# Side-chain substitutions in a minibinder against a Desulfosarcina lipoprotein

The target is a lipoprotein from Desulfosarcina, possibly a single domain of it.

Target sequence: MRVGFLASTYGKPLYAFWILITLFVCGCATTHPDIHPVSGFGDIAWQAPLSGVKDLSLLPKGGGQWKWAVRDKDPLMVGQVPVDKIEYIFIDDAFAGVDVDFSGYKNLSLLIRDLKDAFGVPTINNSSIKMMVWKPEGTTVMLRYYSKLNSGEMKYILDNVIK

Starting binder sequence: MKKKERILIKFEEMEDDLPEIVKLVKDILKKSNDEDNLKMIKIILIFFFFKFEDLVKEYYDEVDDDDDD

The two are predicted to dock like this:
Amino acid sequence: MRVGFLASTYGKPLYAFWILITLFVCGCATTHPDIHPVSGFGDIAWQAPLSGVKDLSLLPKGGGQWKWAVRDKDPLMVGQVPVDKIEYIFIDDAFAGVDVDFSGYKNLSLLIRDLKDAFGVPTINNSSIKMMVWKPEGTTVMLRYYSKLNSGEMKYILDNVIK
Amino acid sequence: MKKKERILIKFEEMEDDLPEIVKLVKDILKKSNDEDNLKMIKIILIFFFFKFEDLVKEYYDEVDDDDDD
Repeated sequence: MRVGFLASTYGKPLYAFWILITLFVCGCATTHPDIHPVSGFGDIAWQAPLSGVKDLSLLPKGGGQWKWAVRDKDPLMVGQVPVDKIEYIFIDDAFAGVDVDFSGYKNLSLLIRDLKDAFGVPTINNSSIKMMVWKPEGTTVMLRYYSKLNSGEMKYILDNVIK
Repeated sequence: MKKKERILIKFEEMEDDLPEIVKLVKDILKKSNDEDNLKMIKIILIFFFFKFEDLVKEYYDEVDDDDDD
């Protein structure tokens, strides 16, 4: 990334502080891990095998190497934001991404705030098509809103699985 | 509003977005030719394609389910 400075604005004097914060956050179960795509989405690690994830129901869509699934007991929340649907994307039977549907400008505003808090300034912010894109390490997060339908989508996808 | 009409409204919004998506791709290409930009373009286009495919499938499912579902 040519502009990795947002992730690296923490100088040497802050390294000890960040180490302490990281240890604190890792030990606190009350954070919102679903917005942070570092190791996976929710409790599903990136590249986890499809057969190893419980309570999935495959959707009759996709093809070839692509499969979509829903989770039977999904709370349908991303952090504190209620969503309408979460679809889990597997490529070659390895967990590769999510597709989240949500409704309303209130939820859009909350997701934008949470994504900016987590990842900083979006790499792409195109107001003409209401698309925002972030590139946290190894992942692309895309947020779109369809004003005519008062609905939107948020997608996470691993960069290295797209050929 | 009927499901078929809602699906057609989604197609209209995608049709309206298409020139801006093409413009966005061209703008990314102008920045650099590195692998990260190419992957970002692929991701944008792949998800646009999947959205289109989902709408086509929803439309056909609505026709097929007219009888009872």

All structures and binding outcomes here come from prediction, and none has been measured.

## 1. L24E

With L24E, in the binder's first helix, predicted affinity rises. The leucine lies against target I124 and M131. Glutamate keeps the M131 contact and hydrogen-bonds to target N126, as binder E20 now also does. This partly hydrophobic site appears to reward a polar tip that can reach the asparagine. The mutant becomes the incumbent, the design on which further substitutions are made.

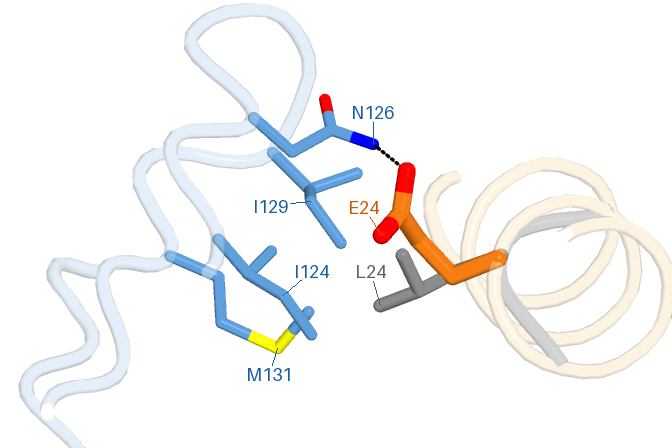
L24E beside target I124, N126, I129 and M131, with the old side chain gray, the new one orange and target residues blue. Dashes in these pictures mark polar contacts in a single prediction; a bond that most other predictions lack is treated as absent in the text.

## 2. K42F

K42F, in the second helix, is expected to give a weaker binder. The lysine touches the target's last residue, K163, and hydrogen-bonds to its backbone. Phenylalanine rests on target I162 instead, but its ring cannot donate that bond, which probably accounts for the loss. K42 stays.

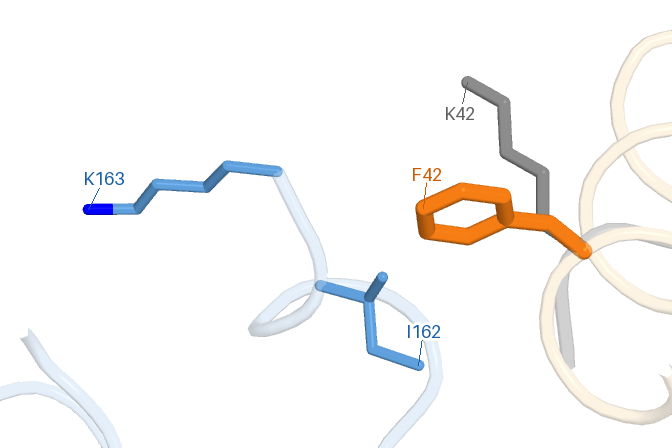
K42F with target I162 and K163.

## 3. E24K

Predicted affinity falls steeply with E24K. The glutamate engages target N126 and M131, whereas the lysine mutant cannot be docked reliably. Lysine turns a hydrogen-bond acceptor into a donor and reverses the charge, either of which may be unwelcome here. The incumbent keeps E24.

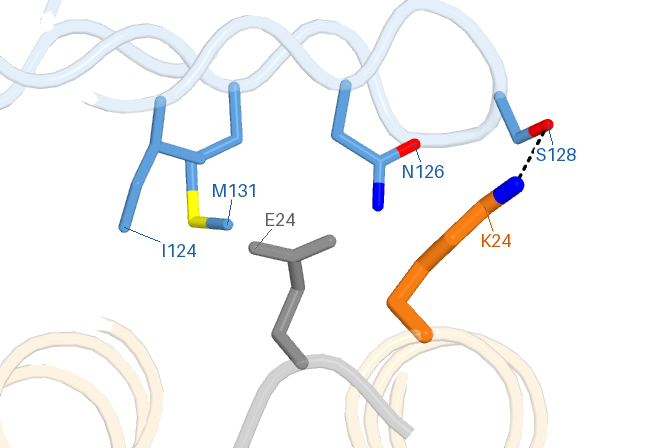
E24K with target I124, N126, S128 and M131.

## 4. I9E

I9E, in the first helix, leaves predicted binding essentially unchanged. Isoleucine leans on target K148 and L149, while glutamate finds no lasting partner, despite the nearby lysine. The lost packing seems affordable in this background, but the substitution is not adopted.

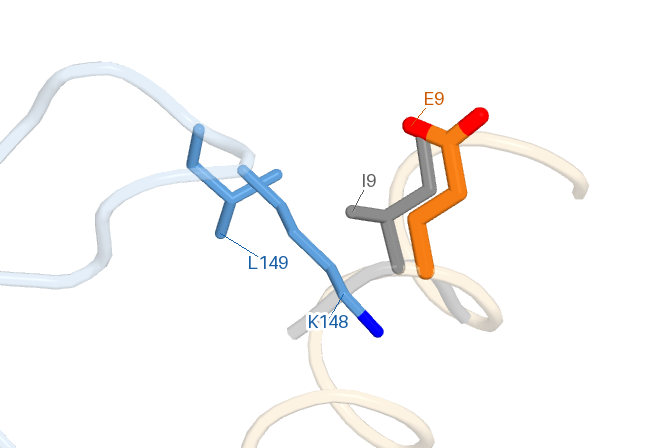
I9E with target K148 and L149.

## 5. E20I + I21T + K39R

The modelled interaction gets much weaker with E20I + I21T + K39R, and the incumbent stands. In the incumbent, E20 hydrogen-bonds to target N126, I21 touches target I129, and K39, on the second helix, hydrogen-bonds to target N160. The mutant has no dependable placement. Isoleucine cannot reproduce the bond from E20, and threonine offers less hydrophobic surface, but the individual costs cannot be separated.

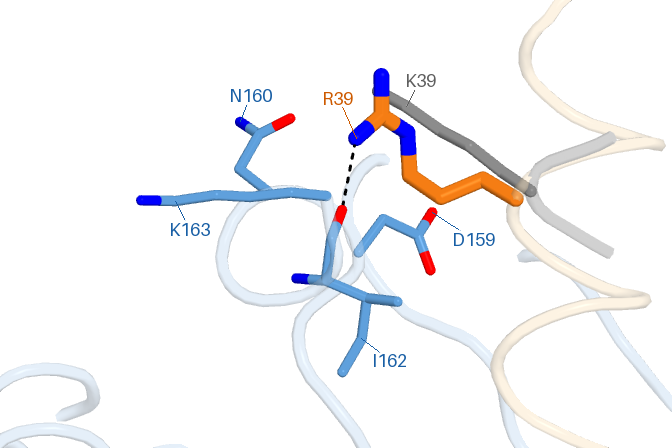
K39R with target D159, N160, I162 and K163.

## 6. E20F + I21V + I44S + K51L

E20F + I21V + I44S + K51L greatly reduces predicted binding and is discarded. With no trustworthy complex to inspect, only the old contacts offer clues. Phenylalanine cannot hydrogen-bond to target N126, and valine shortens the side chain facing target I129. On the second helix, serine replaces an isoleucine that grazes target I124, and leucine removes the charge that pairs with target E153. Any of these could contribute.

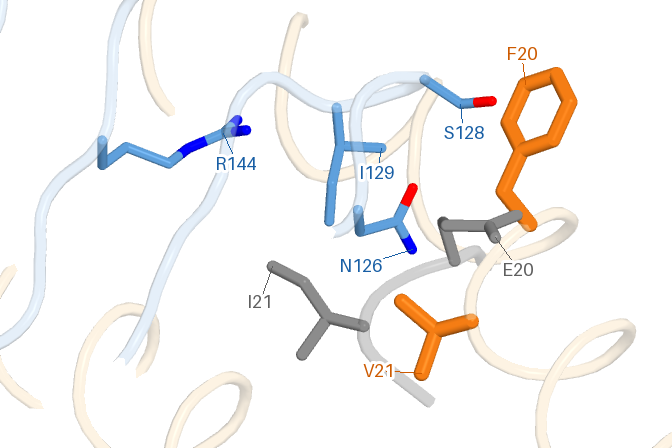
E20F + I21V with target N126, S128, I129 and R144.

## 7. E13W

Predicted binding is about the same with E13W, in the first helix. Glutamate lies along target Y146 and K148 and hydrogen-bonds to the backbone of target S147 and K148. Tryptophan gives up those bonds but extends the packing to target L149, while binder D16 loses its salt bridge to target K148. Added nonpolar contact may offset the polar losses. E13 is retained.

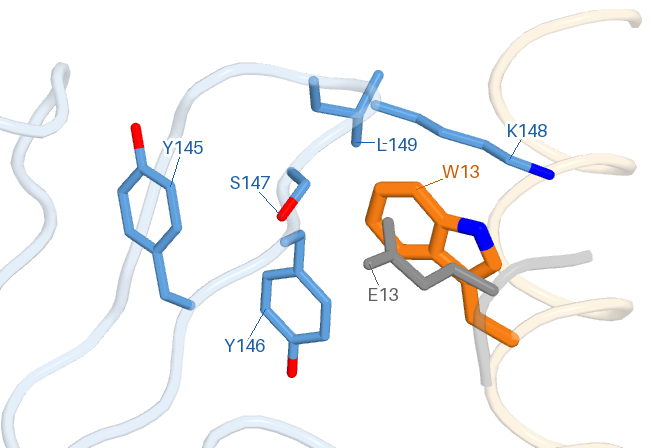
E13W with target Y146, S147, K148 and L149.

## 8. K10Q

K10Q, also in the first helix, is expected to make a stronger binder. Lysine touches target L149, whereas glutamine reaches both L149 and Y146. A neutral amide plausibly settles against these hydrophobic side chains more easily than a charged amine does. Binder F47 also gains contact with target I89. This mutant is the new incumbent.

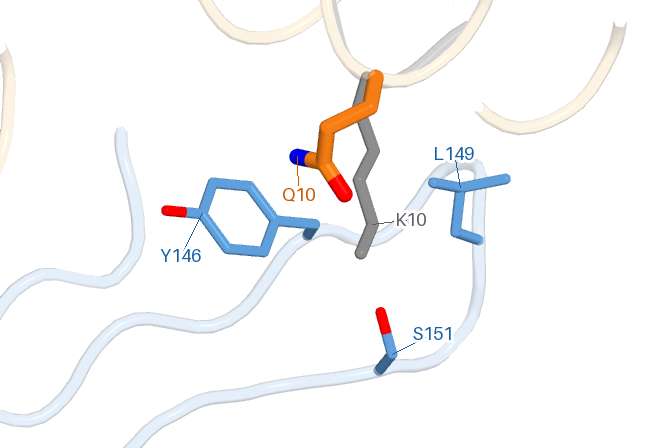
K10Q with target Y146, L149 and S151.

## 9. Q10R + E20D + I21V + F48Y

With Q10R + E20D + I21V + F48Y, predicted affinity falls sharply, so the incumbent is kept. No binding mode emerges with any certainty. Arginine restores a positive charge beside target Y146 and L149, while aspartate and valine shorten the side chains reaching target N126 and I129. Tyrosine adds a hydroxyl to a second-helix ring that only brushes target R144. Lost reach is a possible cause, though no substitution is isolated.

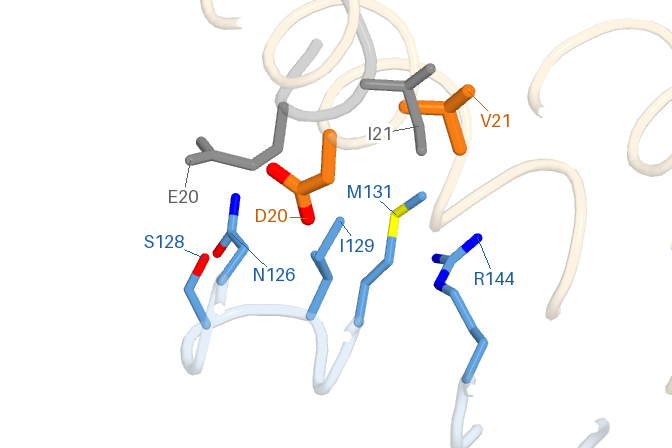
E20D + I21V with target N126, S128, I129 and R144.

## 10. I9E

Made again, now alongside Q10, I9E weakens the modelled interaction. Glutamate keeps the isoleucine's contact with target L149 but not with K148, and binder Q10 loses target Y146. I9 may help its neighbor sit well, which would explain why the same substitution costs little in mutant 4. I9 stays.

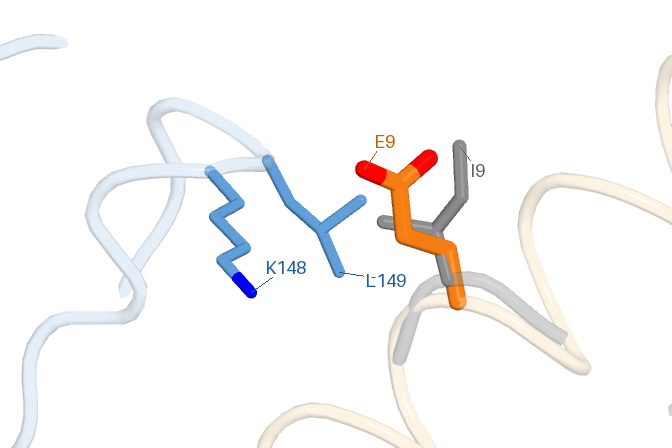
I9E with target K148 and L149.

## 11. E13D + E24M + F48R + D54G

E13D + E24M + F48R + D54G is expected to be a far weaker binder and is set aside. D13 forms a salt bridge with target K148 but loses the glutamate's hydrogen bonds to that loop. M24 touches target N126 and M131 without bonding to the asparagine. R48 brings positive charge close to target R144, and G54, on the second helix, abandons the salt bridge with target K61. The damage may well be cumulative.

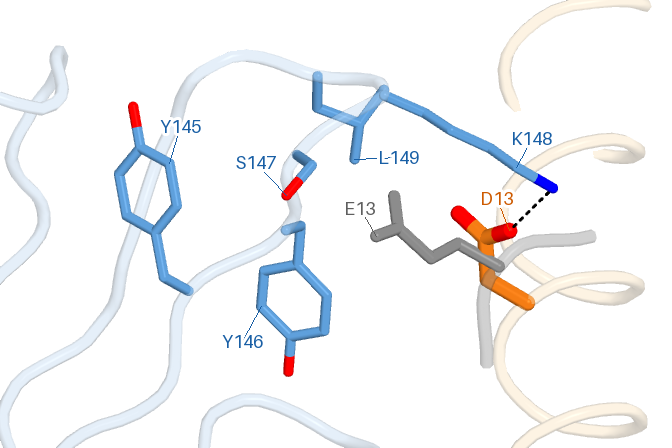
E13D with target Y146, S147, K148 and L149.

## 12. K39E

Predicted binding improves with K39E, which is carried forward. Both side chains touch target D159 and hydrogen-bond to target N160, the glutamate through that residue's backbone. Binder K42 shifts its backbone hydrogen bond from target K163 to I162, while binder I44 and F47 pick up target M131 and W66, respectively. Placing an acid beside D159 should be unfavorable, so local charge does not explain the gain; a better seating of the second helix might.

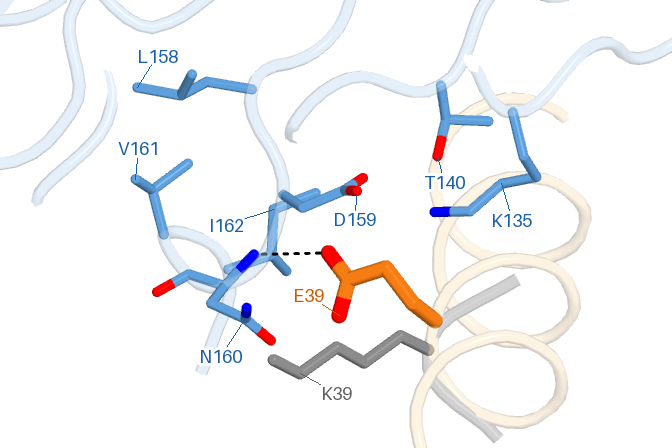
K39E with target D159, N160 and I162.

## 13. I21L + I41A + F50K

The modelled interaction gets stronger with I21L + I41A + F50K, making this mutant the incumbent. L21 preserves the hydrophobic contact with target I129. On the second helix, position 41 has no persistent target partner before or after, and K50 keeps the phenylalanine's contact with target W66 while losing W68. Binder F47 gains target I162 as binder I46 loses it. These exchanges give no clear reason for the gain, which belongs to the group as a whole.

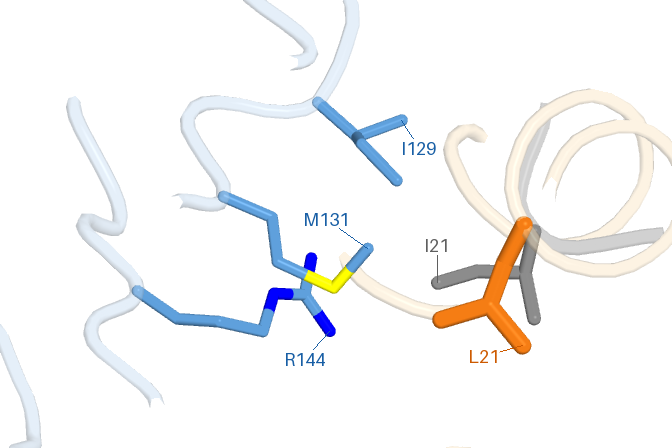
I21L with target I129, M131 and R144.

## 14. D16E

D16E, in the first helix, makes no real difference to predicted affinity. Either acid forms a salt bridge with target K148, whose flexible side chain can presumably accommodate both lengths. D16 remains.

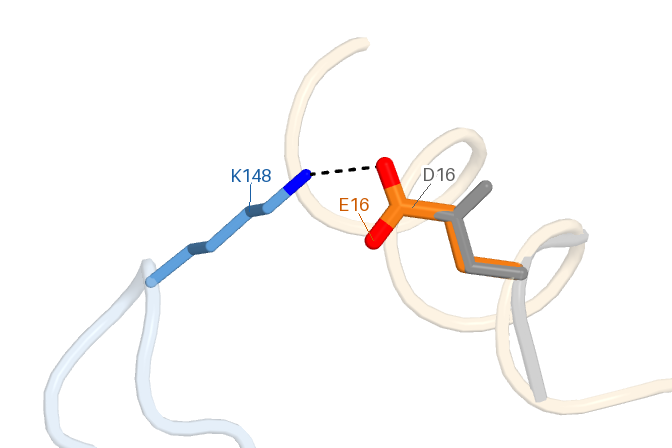
D16E with target K148.

## 15. F11M + I46T + F48Y + D65K

Predicted affinity rises with F11M + I46T + F48Y + D65K, and all are carried forward. Position 11, on the first helix, and position 65, on the second, make no stable target contact in either form. T46 touches target W66 as the isoleucine does, while Y48 has less contact with target R144 than the phenylalanine. Binder E24, K42 and K51 regain packing against target M131, I162 and Y146, respectively. The benefit may therefore be indirect, and no single substitution can claim it.

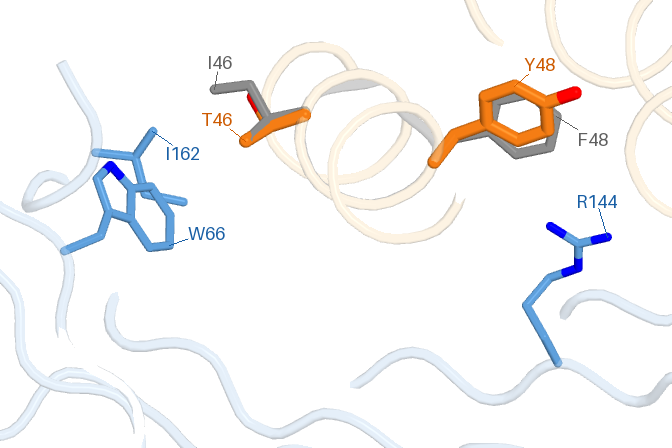
I46T + F48Y with target W66, R144 and I162.

## 16. E13Q

With E13Q, predicted binding is effectively unchanged. Glutamine loses a salt bridge to target K130 and a hydrogen bond to the target S147 side chain, yet preserves the packing and backbone bonds along target Y146 to K148. Together with E13W, this suggests that covering the loop matters more than carrying a charge. The incumbent keeps E13.

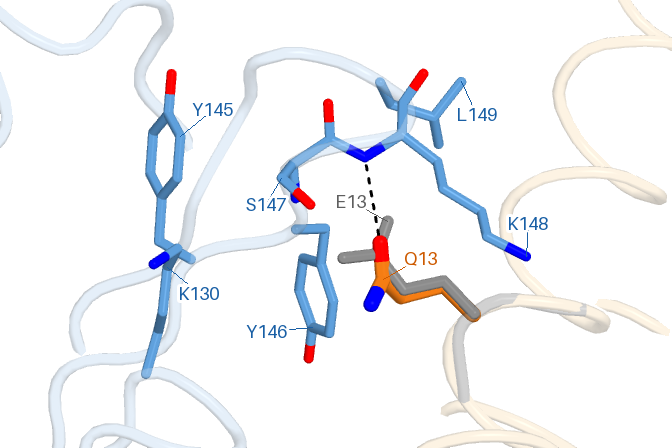
E13Q with target K130, Y146, S147 and K148.

## 17. K51D

The modelled interaction holds roughly steady with K51D. Lysine touches target Y146 and forms a salt bridge with target E153. Aspartate pairs with target K155 instead, although it lies near the target acids D99 and E153. This patch carries both charges, which may be why it tolerates either sign. K51 is retained.

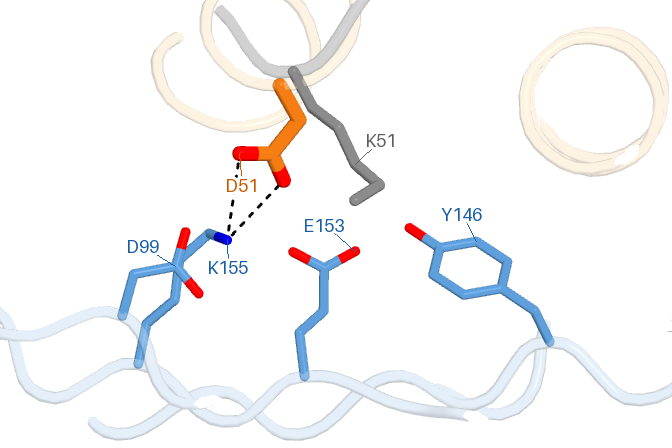
K51D with target D99, Y146, E153 and K155.

## 18. I9E + I44V + D54E

Predicted binding is reduced by I9E + I44V + D54E, which is not adopted. E9 touches target K148 but loses L149, and binder Q10 again parts from target Y146. V44 still meets target M131. E54 keeps the salt bridge to target K61 but approaches the like charge of target E87. The result echoes mutant 10, though the other substitutions may share the cost.

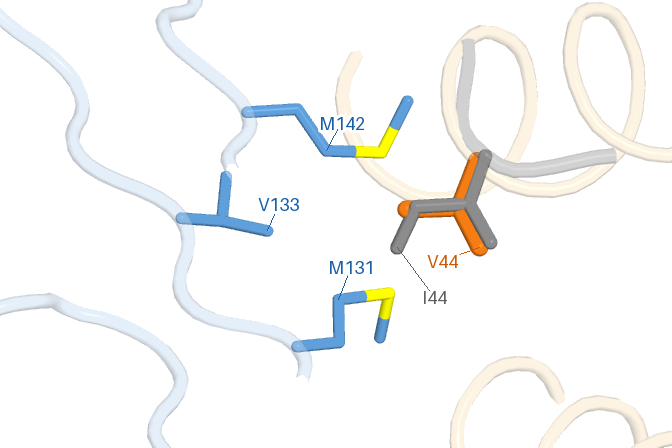
I44V with target M131, V133 and M142.

## What the target wants from a binder

The best design overall is mutant 15, which is expected to be a much stronger binder than the starting sequence and has a confidently modelled interface. It carries K10Q + F11M + I21L + L24E + K39E + I41A + I46T + F48Y + F50K + D65K.

Final binder sequence: MKKKERILIQMEEMEDDLPELVKEVKDILKKSNDEDNLEMAKIILTFYFKKFEDLVKEYYDEVDKDDDD

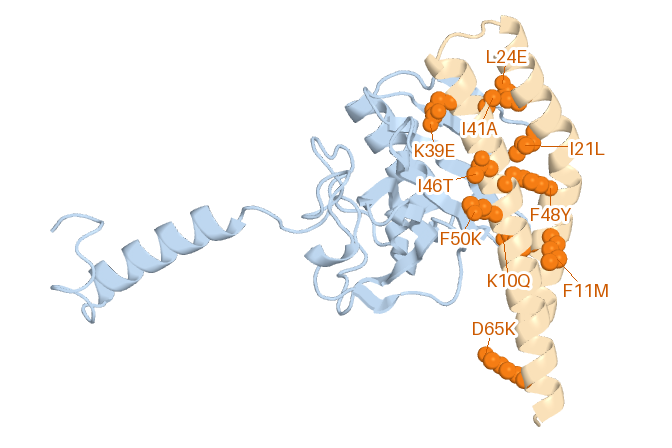
The final complex, with the target pale blue, the binder pale orange and side chains that differ from the start shown as orange spheres.

On the first helix, the predictions favor hydrophobic I9 and neutral, polar Q10 against target Y146, K148 and L149. Position 13 accepts glutamate, glutamine or tryptophan along the same loop, and position 16 takes either acid opposite target K148. Binder D17 pairs with target R144, though it is never varied. Glutamates at 20 and 24 hydrogen-bond to target N126, with leucine or isoleucine at 21 against target I129.

On the second helix, binder M40, I43, I44 and F47 cover the target's strands, with F47 reaching target W66, W68, I89 and I157. Of these, only I44 is varied, so their importance is inferred mainly from contacts. The predictions favor E39 and K42 for hydrogen bonds to the target's C-terminal backbone. Position 51 accepts lysine or aspartate, and D54 pairs with target K61.

The predictions argue against lysine at 24, phenylalanine at 42 and, once Q10 is present, glutamate at 9. Changing E20 while shrinking residue 21 also accompanies large predicted losses, although always alongside other substitutions.